Researcher: How does a binder cover exposed hydrophobic side chains when charged groups, which are costly to bury, lie among them? That is the problem at this site on a LuxR C-terminal-related transcriptional regulator from Nocardia.

The target sequence is: MAALAVAHPEDGTALFEQALAVPGAQRWVFDRARIELLYGEHLRRVRATTAARLHLSTAATSFTELRATPWIRRTQAELRAAGETVPSEGSDALTARERSVAELAAAGMTNKQIGEQLFLSARTVSTHLHHVFHKLGITRRGALRDALDRTADR

The starting minibinder, of 65 residues, is: MTDEEEEQLAFERGKALLSQQQEGYKRRIRSKNASAEERDEAAVNLSELERFRKAIEKLDEIAER

Computed backbone of the complex, before any changes:
């Protein structure tokens, strides 16, 4: 089968397809959804964005059924990065509070430290940062500085 | 709980669930009270789960790069 042509050395495409093809894999919904997310992330990095959106949408559906909220948010951020319009809980612009939290996090403060400075619980700070990550289209805290610098241009 | 902590918790729960299913299939295969058909079905399910877990492990290693 020509599938070996897609199994190039260091190419993860074949490994993703192999995992999804295991008989009975549908029974393990969380792990299958995680594979779909990772596959979509890979496809986006190699610029196969149409294929990426297919797998990311599948993962989003599965995580939604599982009510795995942080995994839903991560998947939605990847869909935005792949050019998909994704429902958001509010405006795509950072609120003043969200910007304050994001700037402090980019400066290296922990959620607890941010909460102490802004009179918020660490959990509330985490919620704000989750919305910030979604609005900025990033998936990790280390990307905050660069993303905030882009929004400073307006 | 942070989103990273919630992600990790769900990930660990998923691993524990697969391990529980794997052990359940192994117990069925060893059971003297199970029919031959029930033992064969458990053996197929175990083989499929082991293939799935190996595939996940390979993908997780790549993602950690």
């Amino acid at each position: 089968m020509a599938a070996l042509a897609v199994a190039h050395p260091e190419d993860g495409t074949a490994l993703f397809e192999q995992a999804l093809a295991v008989p009975g894999a549908q029974r393990w919904v969380f792990d299958r959804a995680r594979i779909e997310l990772l596959y979509g992330e890979h496809l986006r990095r190699v610029r196969a964005t149409t294929a990426a959106r297919l797998h990311l949408s599948t993962a989003a559906t599965s995580f939604t059924e599982l009510r795995a909220t942080p995994w839903i948010r991560r998947t939605q951020a990847e869909l935005r990065a792949a050019g998909e319009t994704v429902p958001s809980e509010g405006s795509d612009a950072l609120t003043a509070r969200e910007r304050s939290v994001a700037e402090l996090a980019a400066a290296g403060m922990t959620n607890k430290q941010i909460g102490e400075q802004l009179f918020l619980s660490a959990r509330t700070v985490s919620t704000h940062l989750h919305h910030v990550f979604h609005k900025l289209g990033i998936t990790r805290r280390g990307a905050l500085r660069d993303a905030l610098d882009r929004t400073a241009d307006r | 709980m942070t989103d990273e902590e919630e992600e990790q918790l769900a990930f660990e729960r998923g691993k524990a669930l697969l391990s529980q299913q794997q052990e359940g299939y192994k117990r069925r295969i060893r059971s003297k009270n199970a029919s031959a058909e029930e033992r064969d079905e458990a053996a197929v399910n175990l083989s499929e789960l082991e293939r799935f877990r190996k595939a996940i492990e390979k993908l997780d290693e790549i993602a950690e790069r």

Modeller: Every structure and every effect on binding here is a computational prediction, not a measurement. The binder's first helix runs past the target's Pro70, Trp71 and Phe30. Its second covers a hydrophobic patch that includes target Leu15, Phe16 and Ile35, and both helices meet target Trp28. Each mutant is compared with the parent, meaning the best design so far.

Researcher: What does F11N, in the first helix, do?

Modeller: The modelled interaction is about as strong as before, so the parent stays. Binder Phe11 rests against target Arg34, whereas asparagine only grazes Phe30, Arg34 and Trp71. A salt bridge appears between binder Glu6 and target Arg73, so either the ring contributes little or that bridge compensates.

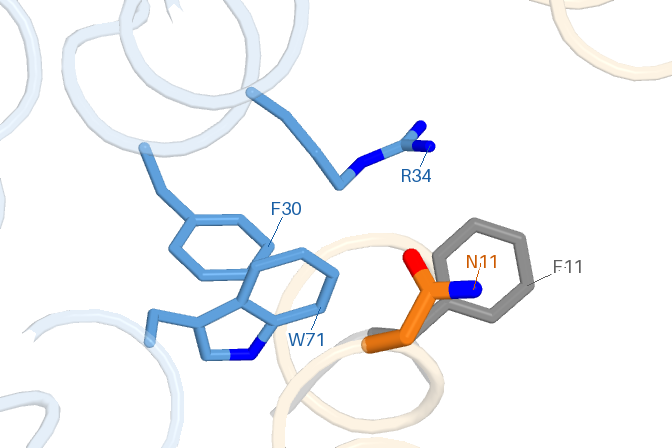
F11N is shown with the old side chain in gray, the new one in orange, and target Phe30, Arg34 and Trp71 in blue. Dashes in these pictures mark polar contacts in a single prediction; a bond that most other predictions lack is treated as absent in the text.

Researcher: And L18W, F52L and L59A together?

Modeller: The modelled interaction gets far weaker. In the parent, Leu18 touches target Trp28, Phe52 nestles among target Val22, Ala25, Trp28, Asp31 and Ile35, and Leu59 covers target Leu15, Phe16 and Ile35. The mutant cannot be placed reliably. Enlarging one hydrophobic side chain while shrinking two probably spoils the fit, but no single swap can be blamed.

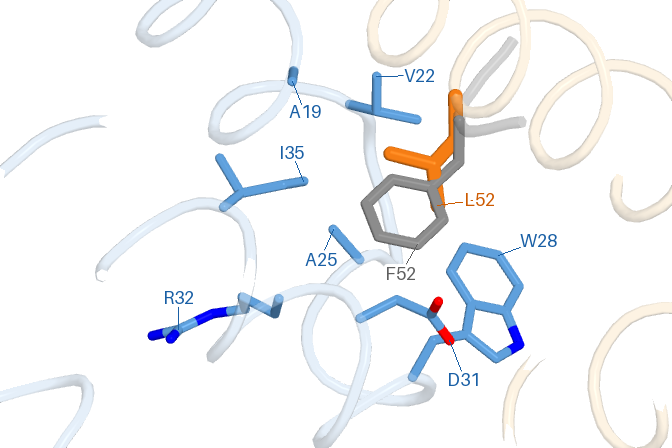
F52L is overlaid on the parent's pose, near target Val22, Trp28 and Ile35.

Researcher: How does L49M, in the second helix, fare?

Modeller: It weakens the modelled interaction. Methionine lies against target Trp28 as leucine does, but binder Gln21 loses its hydrogen bond to that residue. Target Trp71 also trades contact with binder Glu7 for Ala10 and Phe11. Branched leucine may hold this region in place better than flexible methionine.

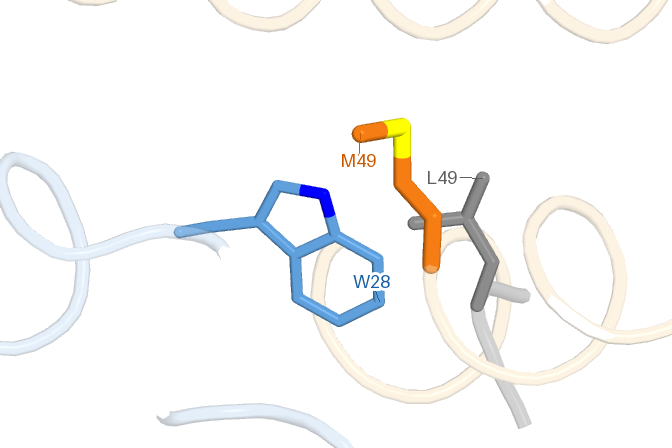
L49M is shown beside target Trp28.

Researcher: What about D3N, early in the first helix?

Modeller: The modelled interaction holds steady. Binder Asp3 touches target Pro70 and forms a salt bridge with Arg73. Asparagine keeps only a hydrogen bond to that arginine, while binder Glu6 takes over the salt bridge, which may cover the loss.

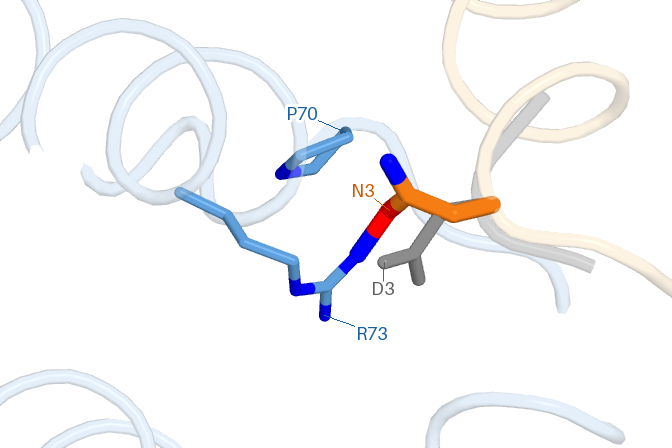
D3N is shown by target Pro70 and Arg73, with the parent overlaid on the new pose.

Researcher: What comes of combining E6L, A55F and I56Q?

Modeller: A weaker modelled interaction. Binder position 6 nearly loses touch with target Pro70, while Phe55 extends alanine's contact with target Ala19 to Leu15, Gln18 and Val22. Binder Gln56 hydrogen-bonds to target Asp31 but gives up isoleucine's contact with Ile35. Lost hydrophobic packing could outweigh the gains, though these swaps cannot be separated here.

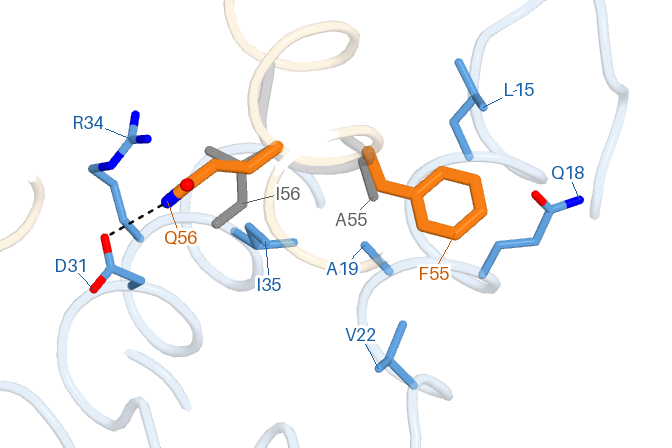
A55F and I56Q are shown near target Ala19, Asp31 and Ile35, with the parent overlaid on the new pose.

Researcher: And T2V, in the loop before the first helix?

Modeller: The modelled interaction gets weaker. Neither threonine nor valine has a lasting contact with the target. The binder's pose shifts, but the contacts do not explain the result.

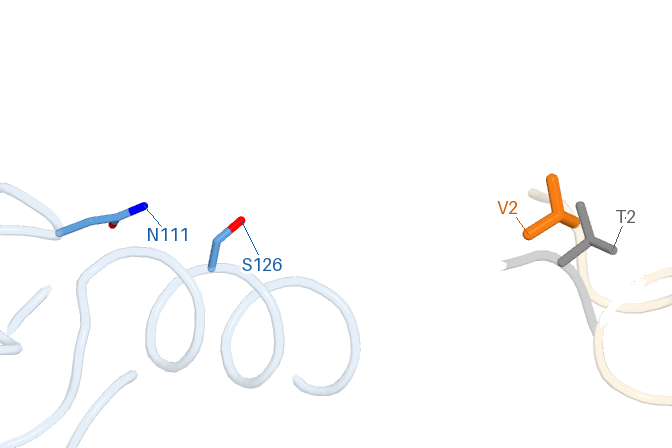
T2V is shown with target Asn111 and Ser126.

Researcher: What happens with L59H, late in the second helix?

Modeller: This mutant's modelled interaction is weaker. Histidine keeps target Phe16 and reaches Leu38, but lets go of Leu15 and Ile35, and binder Phe52 also loses Ile35. A polar ring probably suits this greasy patch less well than leucine.

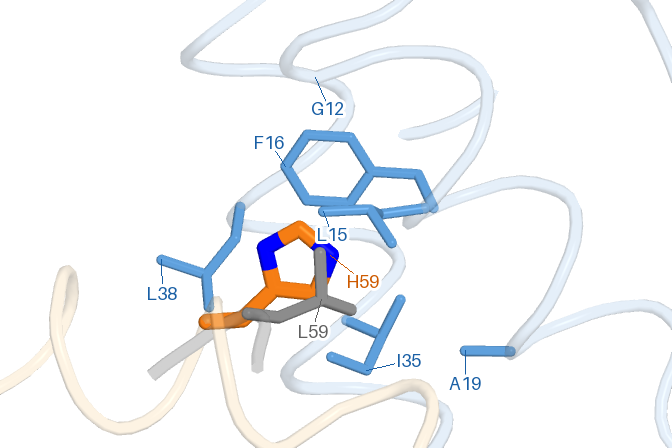
L59H is shown among target Leu15, Phe16, Ile35 and Leu38.

Researcher: How about F11L, L18A and R51S?

Modeller: Together they weaken the modelled interaction. Binder Leu11 still meets target Arg34, and position 51 only brushes target Val22 before and after. Binder Ala18, however, cannot reach target Trp28 as leucine does. Uncovering that ring is a plausible cause, although no mutant isolates it.

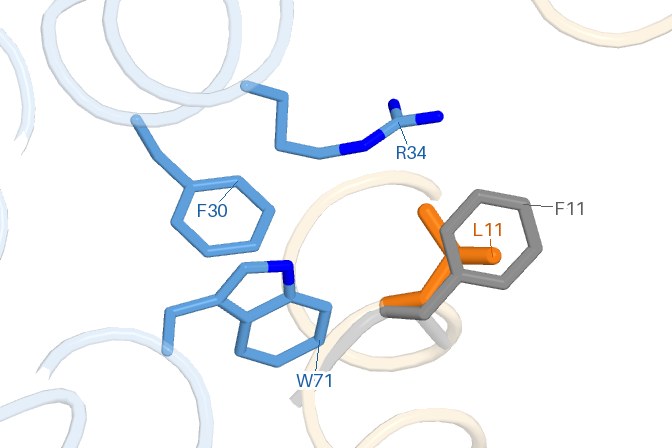
F11L is shown near target Phe30, Arg34 and Trp71, with the parent overlaid on the new pose.

Researcher: What does E4Q do in the first helix?

Modeller: It leaves the modelled interaction essentially unchanged. Neither side chain engages the target consistently, so this charge seems dispensable.

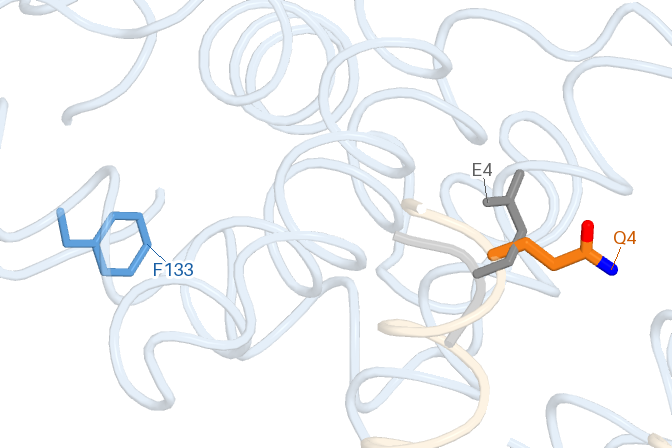
E4Q is shown with target Phe133.

Researcher: And E48A, in the second helix?

Modeller: The modelled interaction weakens. Binder Glu48 leans on target Pro23 and forms a salt bridge with Arg27. Alanine has no charge to offer and only skims Val22, Pro23 and Trp28. Both the reach and the charge of glutamate probably help here.

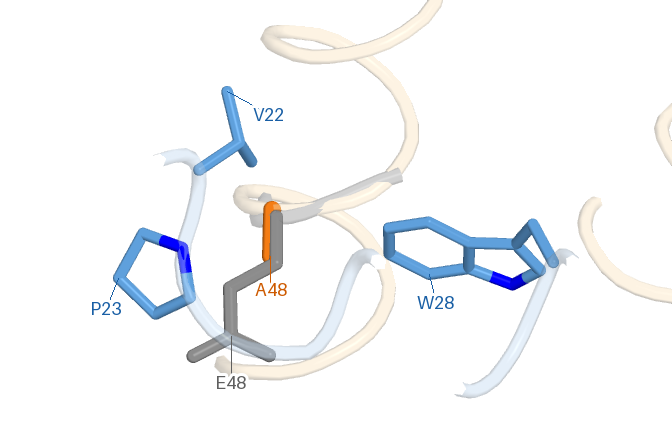
E48A is shown by target Val22, Pro23 and Trp28, with the parent overlaid on the new pose.

Researcher: What about D3Q, L18H and F52T in one mutant?

Modeller: The modelled interaction becomes much weaker, and no dependable pose emerges. The swaps remove the charge facing target Arg73, put a polar ring beside Trp28, and replace the binder's broadly packed phenylalanine with a small polar residue. Since D3N is tolerated, the two hydrophobic losses are the likelier causes.

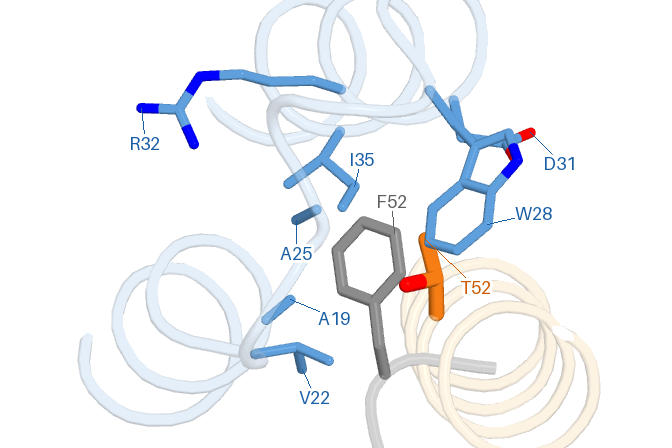
F52T is shown among target Val22, Ala25, Trp28, Asp31 and Ile35.

Researcher: What is the effect of E6Q, in the first helix?

Modeller: The strength of the modelled interaction hardly moves. Binder Glu6 rests on target Pro70, and glutamine makes only glancing contact there. Neither that packing nor the charge appears essential while binder Asp3 is present to pair with target Arg73.

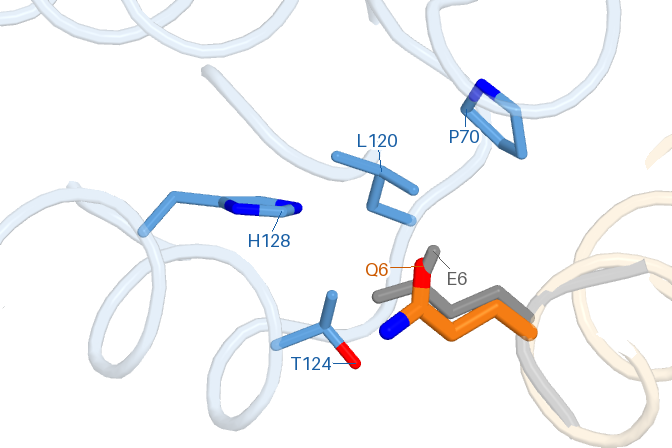
E6Q is shown with target Pro70, Leu120, Thr124 and His128, with the parent overlaid on the new pose.

Researcher: How does L49G turn out?

Modeller: Far weaker in its modelled interaction, with the binder's placement uncertain. Glycine has no side chain to replace leucine against target Trp28, and it tends to destabilize helices. Either effect could explain why it costs more than methionine, which keeps that contact.

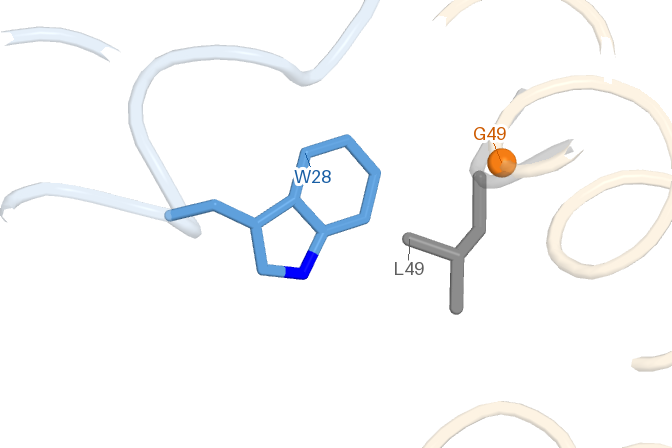
L49G is overlaid on the parent's pose, beside target Trp28.

Researcher: And L59Q?

Modeller: The modelled interaction weakens sharply. Binder Leu59 covers target Leu15, Phe16 and Ile35, but with glutamine there is no trustworthy pose from which to read new contacts. Glutamine is close to leucine in size, so polarity is the likely problem. Its amide would have to shed water beside side chains that offer no hydrogen bonds in return.

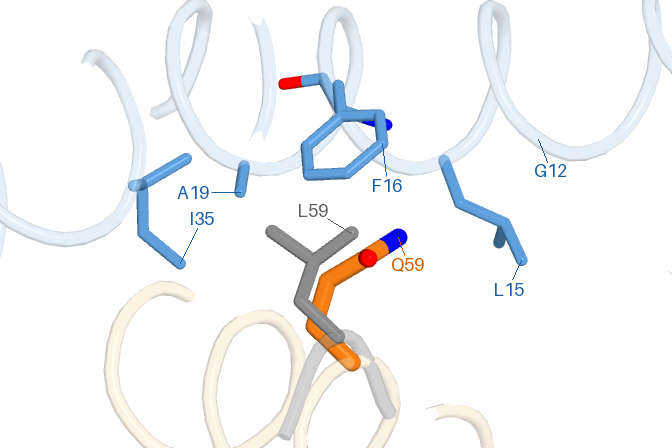
L59Q is shown among target Leu15, Phe16, Ala19 and Ile35.

Researcher: What about N45E, in the second helix?

Modeller: There is no real change in the modelled interaction, and the starting design is still the parent. Binder Asn45 hydrogen-bonds to target Arg27, whereas glutamate scarcely reaches it. An opposite charge nearby does not guarantee a salt bridge, perhaps here because that arginine already pairs with binder Glu48.

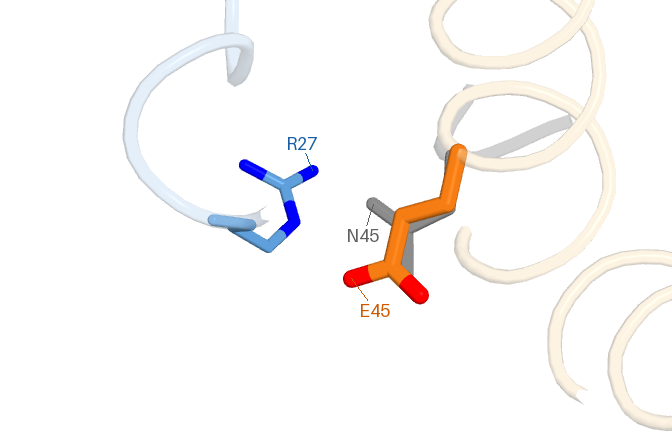
N45E is shown beside target Arg27.

Researcher: How does A10S, in the first helix, fare?

Modeller: The modelled interaction gets stronger, and this mutant becomes the parent. Binder Ala10 sits against target Phe30, while serine forms a hydrogen bond to target Trp71. Tryptophan is mostly hydrophobic, but its ring NH can donate a hydrogen bond. A hydroxyl probably gives it a partner while adding very little bulk.

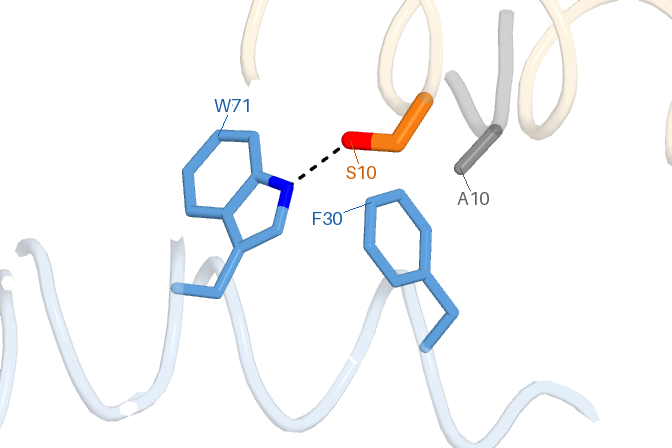
A10S is shown by target Phe30 and Trp71.

Researcher: With Ser10 in place, what does L59F do?

Modeller: It makes the modelled interaction weaker, so leucine stays. Phenylalanine keeps target Leu15, Phe16 and Ile35 and adds Leu38, while binder Phe52 loses touch with Ile35. The large, rigid ring may fit this patch awkwardly even though it reaches more of it.

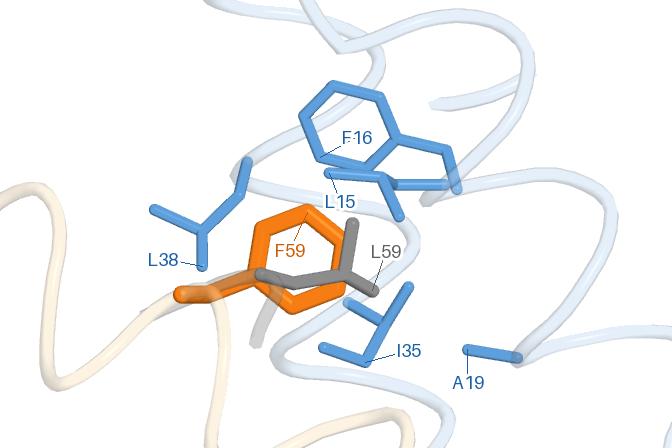
L59F is shown among target Leu15, Phe16, Ile35 and Leu38, with the parent overlaid on the new pose.

Researcher: And L59I?

Modeller: This swap strengthens the modelled interaction and joins A10S in the parent. Isoleucine covers target Leu15, Phe16 and Ile35 just as leucine does, and binder Arg51 now settles against target Val22. Binder Phe52 again loses Ile35, so that loss alone cannot account for the histidine and phenylalanine results. Isoleucine has leucine's size and hydrophobicity but branches nearer the backbone, which may seat the helix better.

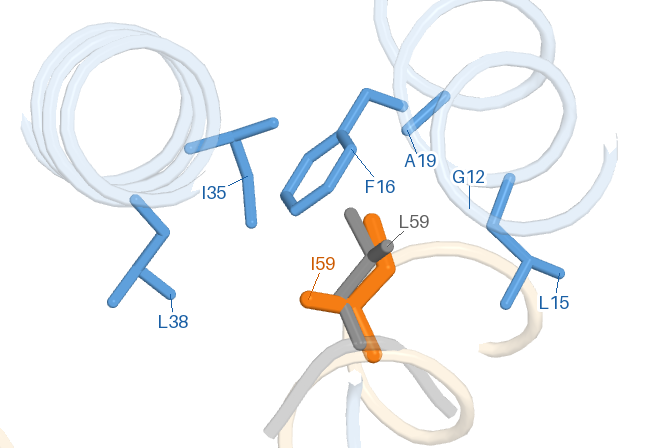
L59I is shown among target Leu15, Phe16, Ile35 and Leu38.

Researcher: What happens with E7Q, F11K and I56L together?

Modeller: The modelled interaction grows stronger, and all three swaps are kept. Binder Gln7 stays against target Pro70 and Trp71, exchanges glutamate's salt bridge with Arg74 for a hydrogen bond, and adds another to the backbone of Pro70. Binder Lys11 lies along target Arg34 as phenylalanine does, despite bringing two positive charges close. Binder Leu56 retains isoleucine's contacts with target Asp31 and Ile35. Elsewhere, binder Phe52 regains target Ile35, and binder Ala63 meets target Leu38. The backbone hydrogen bond and fuller packing could explain the gain, but no swap can be credited alone, and the lysine may simply be tolerated.

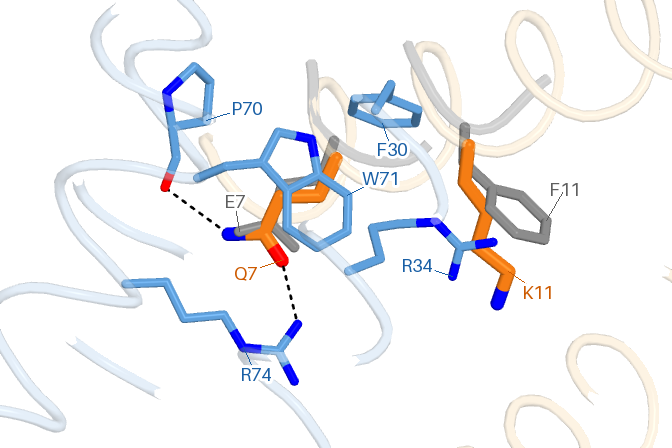
E7Q and F11K are shown near target Phe30, Arg34, Pro70, Trp71 and Arg74.

Researcher: Which design is best overall?

Modeller: The one carrying E7Q, A10S, F11K, I56L and L59I. Its modelled interaction is far stronger than the starting design's, and its interface is predicted with confidence.

Its sequence is: MTDEEEQQLSKERGKALLSQQQEGYKRRIRSKNASAEERDEAAVNLSELERFRKALEKIDEIAER

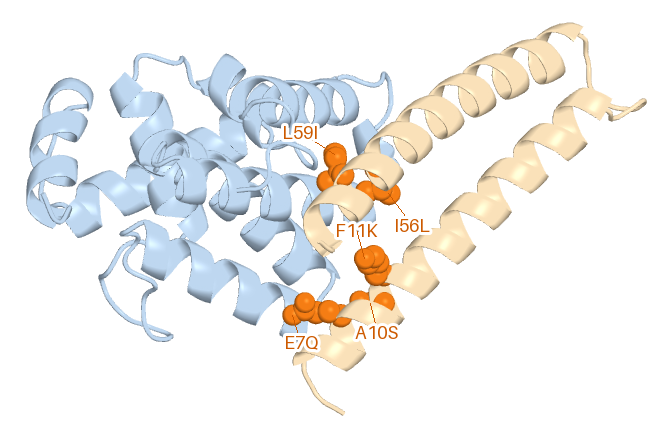
The final complex is shown with the target in pale blue, the binder in pale orange, and the side chains that differ from the start as orange spheres.

Researcher: So what does this target want from a binder?

Modeller: The predictions favor a closely fitted hydrophobic core with well-placed polar partners around it. The clearest case is binder position 59, which does best with a medium, branched, nonpolar side chain over target Leu15, Phe16 and Ile35. Isoleucine leads leucine, and histidine, phenylalanine and especially glutamine are worth avoiding. Against target Trp28, binder Leu49 is favored over methionine and strongly over glycine. Binder Leu18, Phe52 and an aliphatic residue at 56 appear to complete the core, though that evidence comes only from combined swaps.

Around the core, the predictions favor binder Glu48 paired with target Arg27, and a small hydroxyl at position 10 for target Trp71. The best design also has binder Gln7 bonded to target Pro70 and Arg74, and keeps salt bridges from binder Asp3 to target Arg73 and from binder Asp60 to target Arg34. Binder positions 3, 4, 6, 11 and 45 each accept a polar swap with little predicted effect, while valine at position 2 is disfavored for no evident reason. Above all, the predictions argue against shrinking the core side chains or making them polar.